Target, the bacterial transcription activator effector binding domain-containing protein: MEKQRMVFVQVVEKPARKLILKRGRQATEYFEYCEEVGCEVWGVLSSLKGALYEPLGLWLPAGLRPPGTSEYAQGVEVPGDYAGPIPEGMELIGLPPCRMMVFQSQPYRDEEMGVVITSLQEAIETYRPEIYGDEWADEEAPRYQLIPLPERGYIEARPVRKKKS

Starting minibinder: LDPDEFATLTLVWAGETVRFHVERAALGGARTFEEILAGMQLHADAVEEVIIRKLETTDPREGNEEVWVGDDLLKHVVVRLADVRQ

Predicted structure:
Amino acid sequence: MEKQRMVFVQVVEKPARKLILKRGRQATEYFEYCEEVGCEVWGVLSSLKGALYEPLGLWLPAGLRPPGTSEYAQGVEVPGDYAGPIPEGMELIGLPPCRMMVFQSQPYRDEEMGVVITSLQEAIETYRPEIYGDEWADEEAPRYQLIPLPERGYIEARPVRKKKS
Amino acid sequence: LDPDEFATLTLVWAGETVRFHVERAALGGARTFEEILAGMQLHADAVEEVIIRKLETTDPREGNEEVWVGDDLLKHVVVRLADVRQ
Repeated sequence: MEKQRMVFVQVVEKPARKLILKRGRQATEYFEYCEEVGCEVWGVLSSLKGALYEPLGLWLPAGLRPPGTSEYAQGVEVPGDYAGPIPEGMELIGLPPCRMMVFQSQPYRDEEMGVVITSLQEAIETYRPEIYGDEWADEEAPRYQLIPLPERGYIEARPVRKKKS
Repeated sequence: LDPDEFATLTLVWAGETVRFHVERAALGGARTFEEILAGMQLHADAVEEVIIRKLETTDPREGNEEVWVGDDLLKHVVVRLADVRQ
């Protein structure tokens, strides 16, 4: 059966934490980012001790982007009390506690990756968090993607907050 | 439903949103976000099949312990370990 992409949604609460990231210049997505800063960033982030999660591709809100830096970056989350090394050319910033909706596609074949990514992004754009008592909170935290792994599904996350009703 | 025994997730499919309550045993005993993510990696097709089967065989508006329309006006479906093994 050709899967018309089921998308699974979880909500996670993230504590106050920090982000080690490598900023780009004008990039809005992964391929532009790699041309600006090289394709080795994910590998460097993957080797970092003390990380909370795997490396993320991030779309930074305006409040986390100094002038002359890109919307897209790669980074890894570390604990709020992180005191370890910061790789050369990277920086450490604070992230507030936040609530994230995490969207996960079903497993897919490599040749389907483009369609799966597009379909998941469309599902996020049409998703109505208000039905579940949430609203989009794109200014509160970065949106992010995980590295595409066919057997895991494609994963993106978008910040929300509980509505005050 | 006992939150110690069931995880509640949302499914988006063909423009429809469904809440489903999957027995943690059906996901290998998953409890944390990462464990649920891994469980869905392994069992997504089976969970999907159960949800579709239950929605096709039970009118959610009549409702029962396995399929109903909730106060959120969404369909809710229960997925048990026994369902996945059928």

Every structure and outcome here comes from a model's prediction of the interface, not from measurement.

The first variant, L11→D + Q41→H, is predicted to impair binding. In the starting binder, L11 on strand 1 lies against target M6 and F8, and Q41 on helix 1 against target E151 and R152. The variant cannot be placed reliably, so its contacts are unknown. A charge beside hydrophobic side chains may be costly, but either change could be responsible. The start remains the working design.

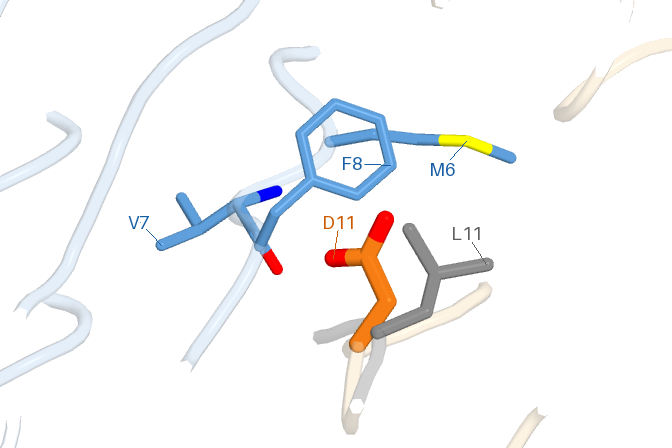
L11→D laid onto the earlier pose near target M6, V7 and F8, with the old side chain gray, the new one orange and target residues blue. In every panel, a dashed line is a polar contact in that particular model; the text goes by what most predictions agree on, which may be fewer bonds.

With D45→Q, predicted binding is about the same. On binder helix 1, D45 hydrogen-bonds to target Q106, whereas the longer, neutral glutamine finds no lasting partner. That bond appears to contribute little, and the change is not kept.

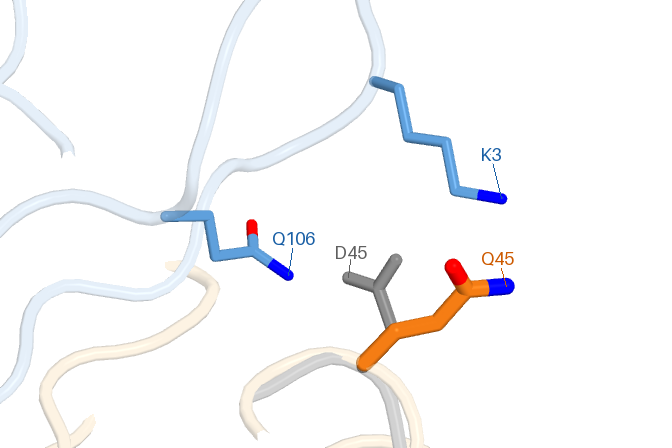
D45→Q with target K3 and Q106.

Computed binding goes up sharply with F33→P + L37→D, both on helix 1. Binder F33 touches target Q10, V12 and V102, while proline touches only V12. Binder L37 rests on target R152 and I155 and makes a backbone hydrogen bond to Q104; aspartate instead makes one to target Q10 and lies against Q10 and V12. Binder M40 now bonds to target Q104, and binder Q41 to target Y53 and R152. The smaller residues may let the helix settle differently, though neither can be credited alone. Both enter the working design.

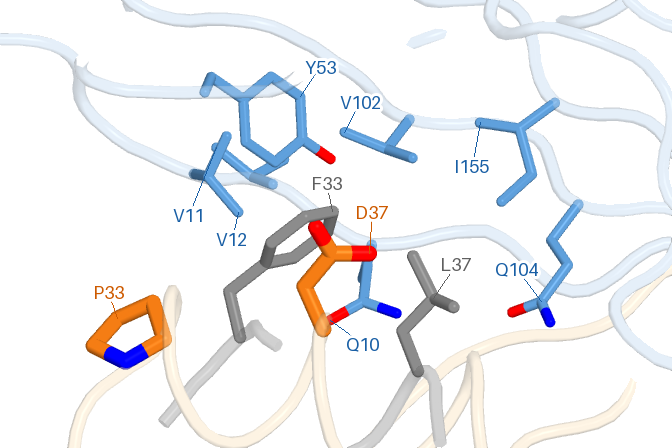
F33→P + L37→D among target Q10, V12, Y53, V102, Q104 and I155.

E48→A is predicted to improve binding. Further along helix 1, the glutamate contacts target M6 and hydrogen-bonds to target Q106; alanine sits against target F8 instead. A small nonpolar group plausibly suits this hydrophobic patch better than a carboxylate. Elsewhere, binder D72 gains a salt bridge to target R128. The change is carried forward.

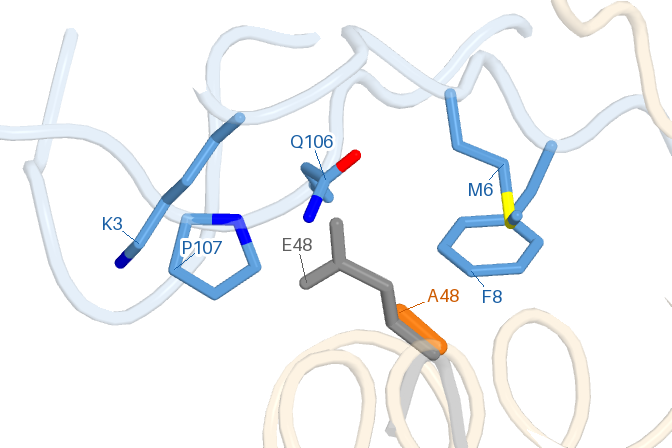
E48→A beside target M6, F8 and Q106.

For A44→R + D72→G, predicted binding is greatly reduced. On helix 1, A44 touches target P107; arginine also reaches target F8 and R152 and bonds to the backbone of E151 and R152. In a binder loop, glycine gives up the salt bridge to target R128, while strand 1 loses contacts with target Q10 and Y127. The bulky arginine may shift the binder, but its effect cannot be separated from the glycine's. Neither is kept.

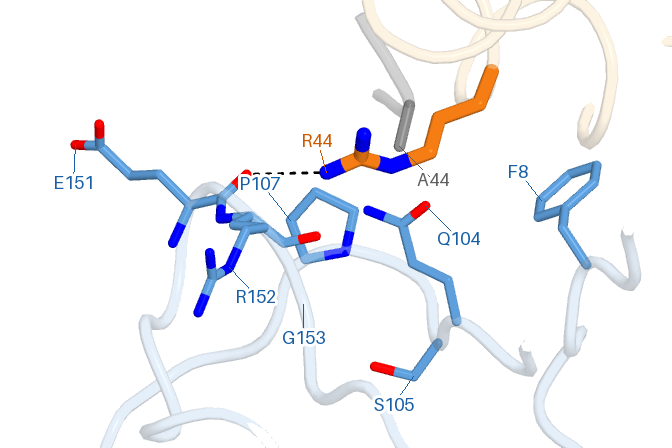
A44→R near target F8, P107, E151 and R152.

P33→I lowers computed binding and is dropped. Either residue at this helix 1 position touches target V12, but with isoleucine the bonds from binder T10, D37 and D72 to target Y127, Q10 and R128, respectively, disappear. Proline's rigid ring may help position the helix.

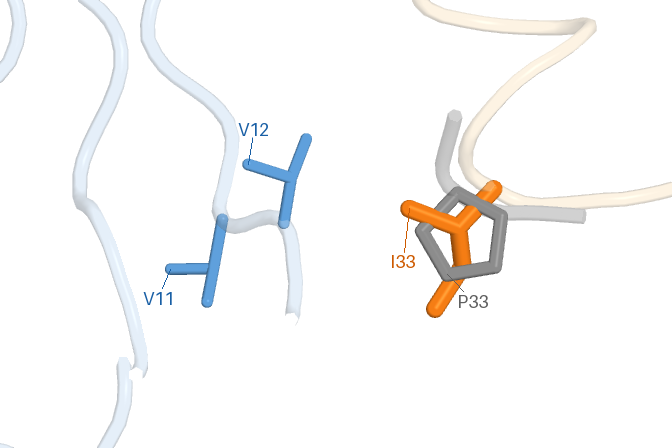
P33→I next to target V11 and V12.

T10→W + D72→Q leaves predicted binding essentially unchanged. On strand 1, tryptophan preserves threonine's backbone pairing with target V9, loses its hydrogen bonds to target Y127 and Y132, and lies against target I131 and Y132. The loop glutamine forfeits the salt bridge and only grazes target I131. Added nonpolar contact may offset the lost polar bonds. The working design stays as it is.

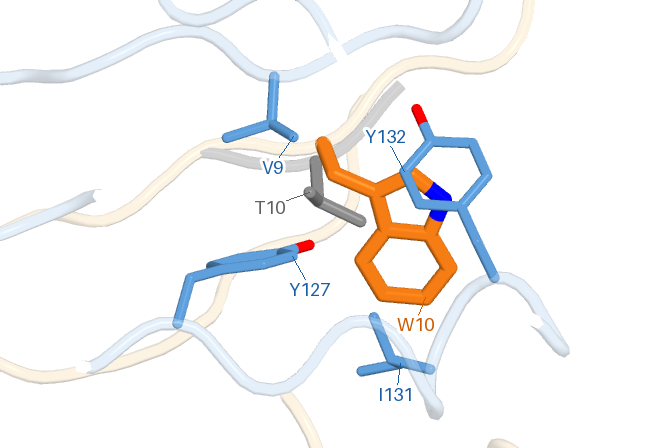
T10→W with target V9, Y127, I131 and Y132.

Computed binding falls steeply with L9→F + M40→N. In the working design, L9 on strand 1 meets target Q10, and M40 on helix 1 covers target F8 and makes a backbone hydrogen bond to target Q104. The model finds no dependable placement for the variant. A short, polar asparagine would probably cover an aromatic ring poorly, although the pair does not isolate that effect. Both are discarded.

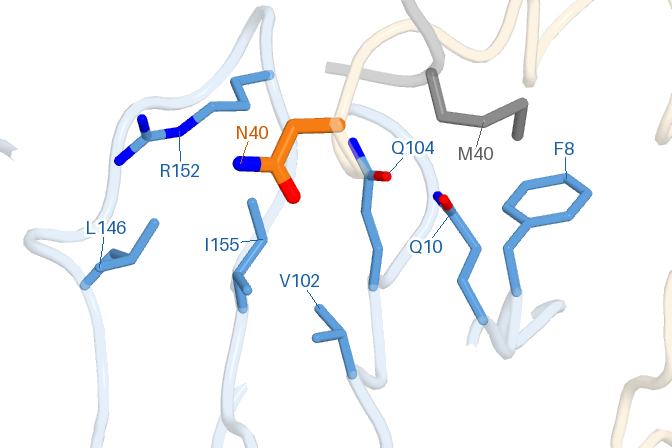
M40→N among target F8, Q10, Q104 and I155.

D72→A is predicted to weaken binding and is not adopted. The loop aspartate pairs with target R128, whereas alanine holds no stable contact, and binder T10 trades a hydrogen bond to target Y127 for one to Y132. Losing the charge pair is a plausible cause, though the earlier glutamine variant, alongside T10→W, loses it at no net cost.

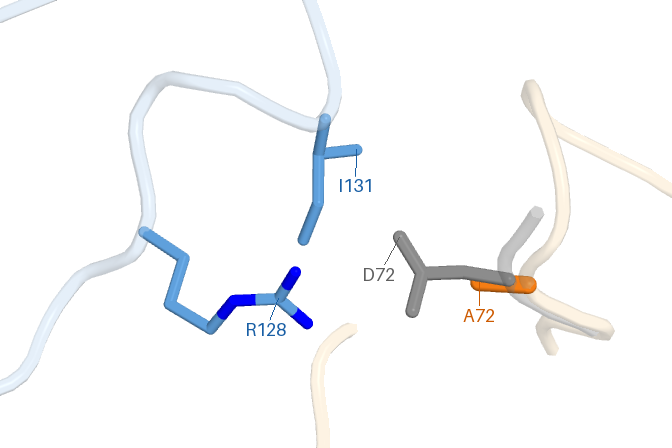
D72→A near target R128 and I131.

After L9→E, computed binding holds roughly level. Glutamate maintains this strand 1 position's contact with target Q10 and adds a hydrogen bond to target Y132. Meanwhile, binder D37 loses its backbone bond to target Q10, and binder D72 its salt bridge. Gains and losses may cancel, and leucine stays.

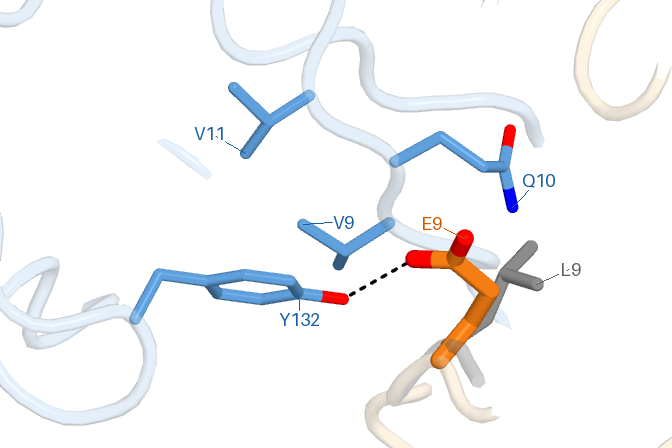
L9→E beside target V9, Q10, V11 and Y132.

At the same position, L9→A strongly reduces predicted binding and is rejected. Alanine still touches target Q10, and binder D37 loses its backbone bond to that residue, just as it does with glutamate. The contacts do not explain so large a drop; a methyl group may simply fill too little space.

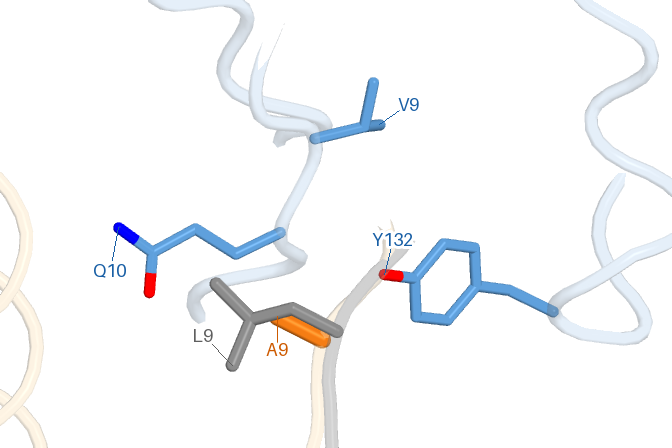
L9→A beside target V9, Q10 and Y132.

With L11→A, computed binding goes up. Alanine on strand 1 touches target M6 and F8, as leucine does. Around it, binder W13 reaches target R5, binder A44 meets target F8, and binder R19 bonds to the backbone of target I131, although the salt bridge from binder D72 is lost. A smaller side chain that stays nonpolar, unlike the earlier aspartate, may let the surfaces fit more closely. A11 joins the working design.

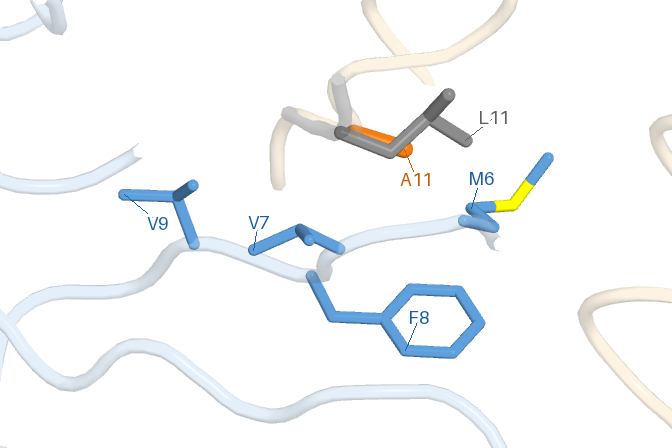
L11→A with target M6, V7, F8 and V9.

L9→F, now on its own, is predicted to impair binding. The ring contacts target Q10 as leucine does, but binder D37 loses both its backbone bond and its packing there. Phenylalanine may crowd the spot where strand 1 and helix 1 converge, and could account for part of the earlier loss with M40→N. Leucine is retained.

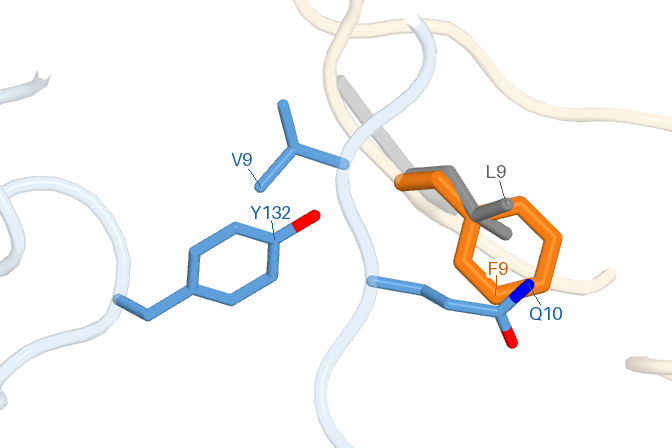
L9→F near target V9, Q10 and Y132.

D45→N makes little difference to predicted binding. Asparagine keeps this helix 1 position against target P107 and adds a hydrogen bond to target Q106. As the glutamine variant also suggests, that bond seems to matter little, and D45 remains.

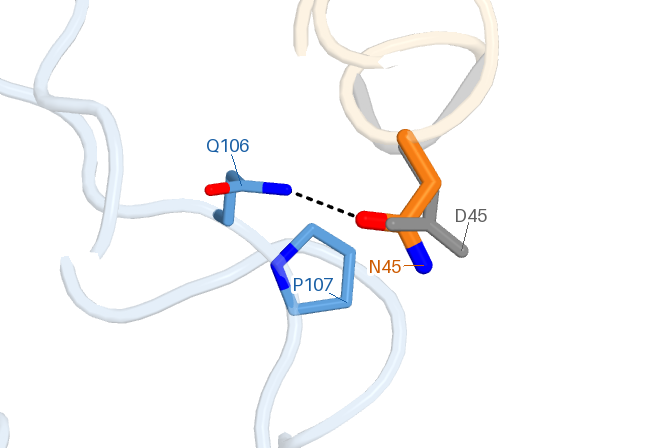
D45→N next to target Q106 and P107.

Predicted binding is reduced by V12→P. On binder strand 1, valine pairs backbone to backbone with target V7 and leans on target Y127. Proline touches target V7, V9 and Y127, but the backbone bond is gone. Having no amide hydrogen and a constrained backbone, it probably disrupts the strand pairing. The change is set aside.

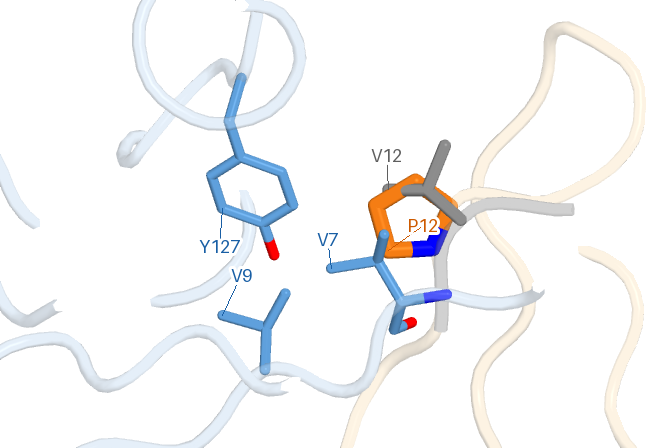
Binder V12→P with target V7, V9 and Y127.

E35→D has no clear effect on computed binding. Neither acid at this helix 1 position engages the target consistently, which fits the outcome, although binder D37 loses its packing against target Q10. The working design keeps glutamate.

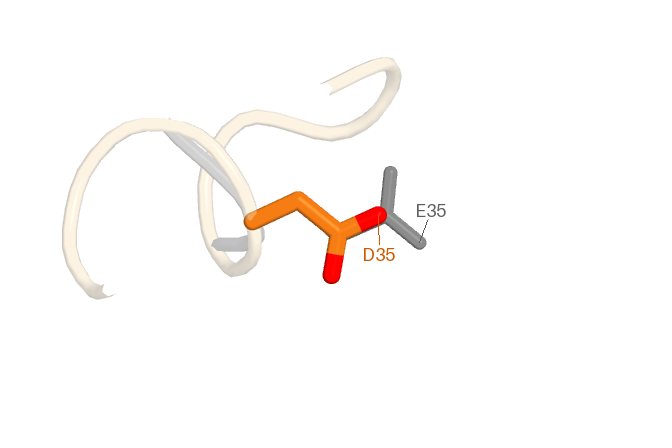
E35→D, with no target residue close enough to be drawn.

With W13→Y + T17→V, predicted binding is about unchanged. On strand 1, tyrosine retains tryptophan's contacts with target Q4 and M6 but not R5. On strand 2, valine keeps threonine's contact with target I131 and adds target Y127. Both changes may be tolerated, or their effects may offset each other. Neither is carried forward.

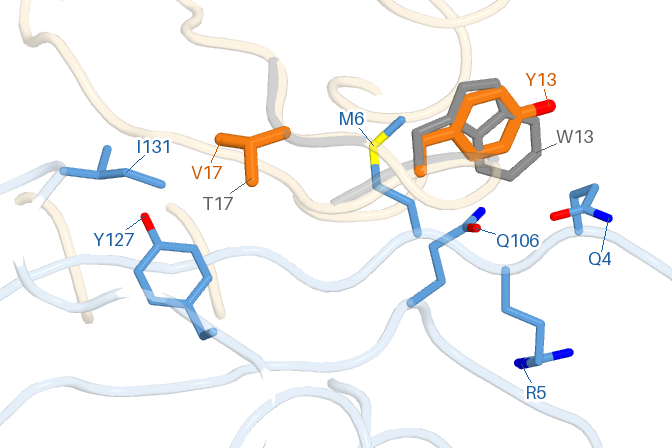
W13→Y + T17→V with target Q4, R5, M6, Y127 and I131.

The best design overall carries L11→A + F33→P + L37→D + E48→A. Its interface is modelled with confidence, and its predicted binding is far better than that of the start.

Final sequence: LDPDEFATLTAVWAGETVRFHVERAALGGARTPEEIDAGMQLHADAVAEVIIRKLETTDPREGNEEVWVGDDLLKHVVVRLADVRQ

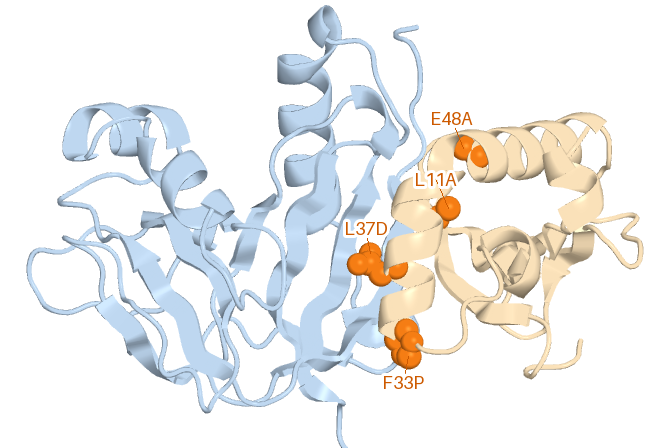
The whole final complex, with the target pale blue, the binder pale orange and the side chains that differ from the start as orange spheres.

For this target, the predictions favor a binder that pairs a strand with target V7 and V9 and lays a helix across target F8 and Q10. Binder positions 10 and 12 supply the backbone bonds, so proline is best avoided at 12. Position 9 does best with a medium-sized side chain, leucine or glutamate, and worse with alanine or phenylalanine. Around target M6 and F8, small nonpolar residues are preferred at binder 11 and 48, alongside methionine at 40, alanine at 44 and an aromatic residue at 13.

On the helix, the predictions favor binder P33 and D37 together, near target V12 and Q10, with binder Q41 hydrogen-bonding to target Y53 and R152. Binder positions 35 and 45 tolerate the similar polar residues tried. Aspartate is preferred to alanine at binder 72, although its salt bridge is absent from the final model. Aspartate at 11, asparagine at 40, histidine at 41, arginine at 44 and glycine at 72 all call for caution: each appears in a variant with lower predicted binding, but only in company with another change.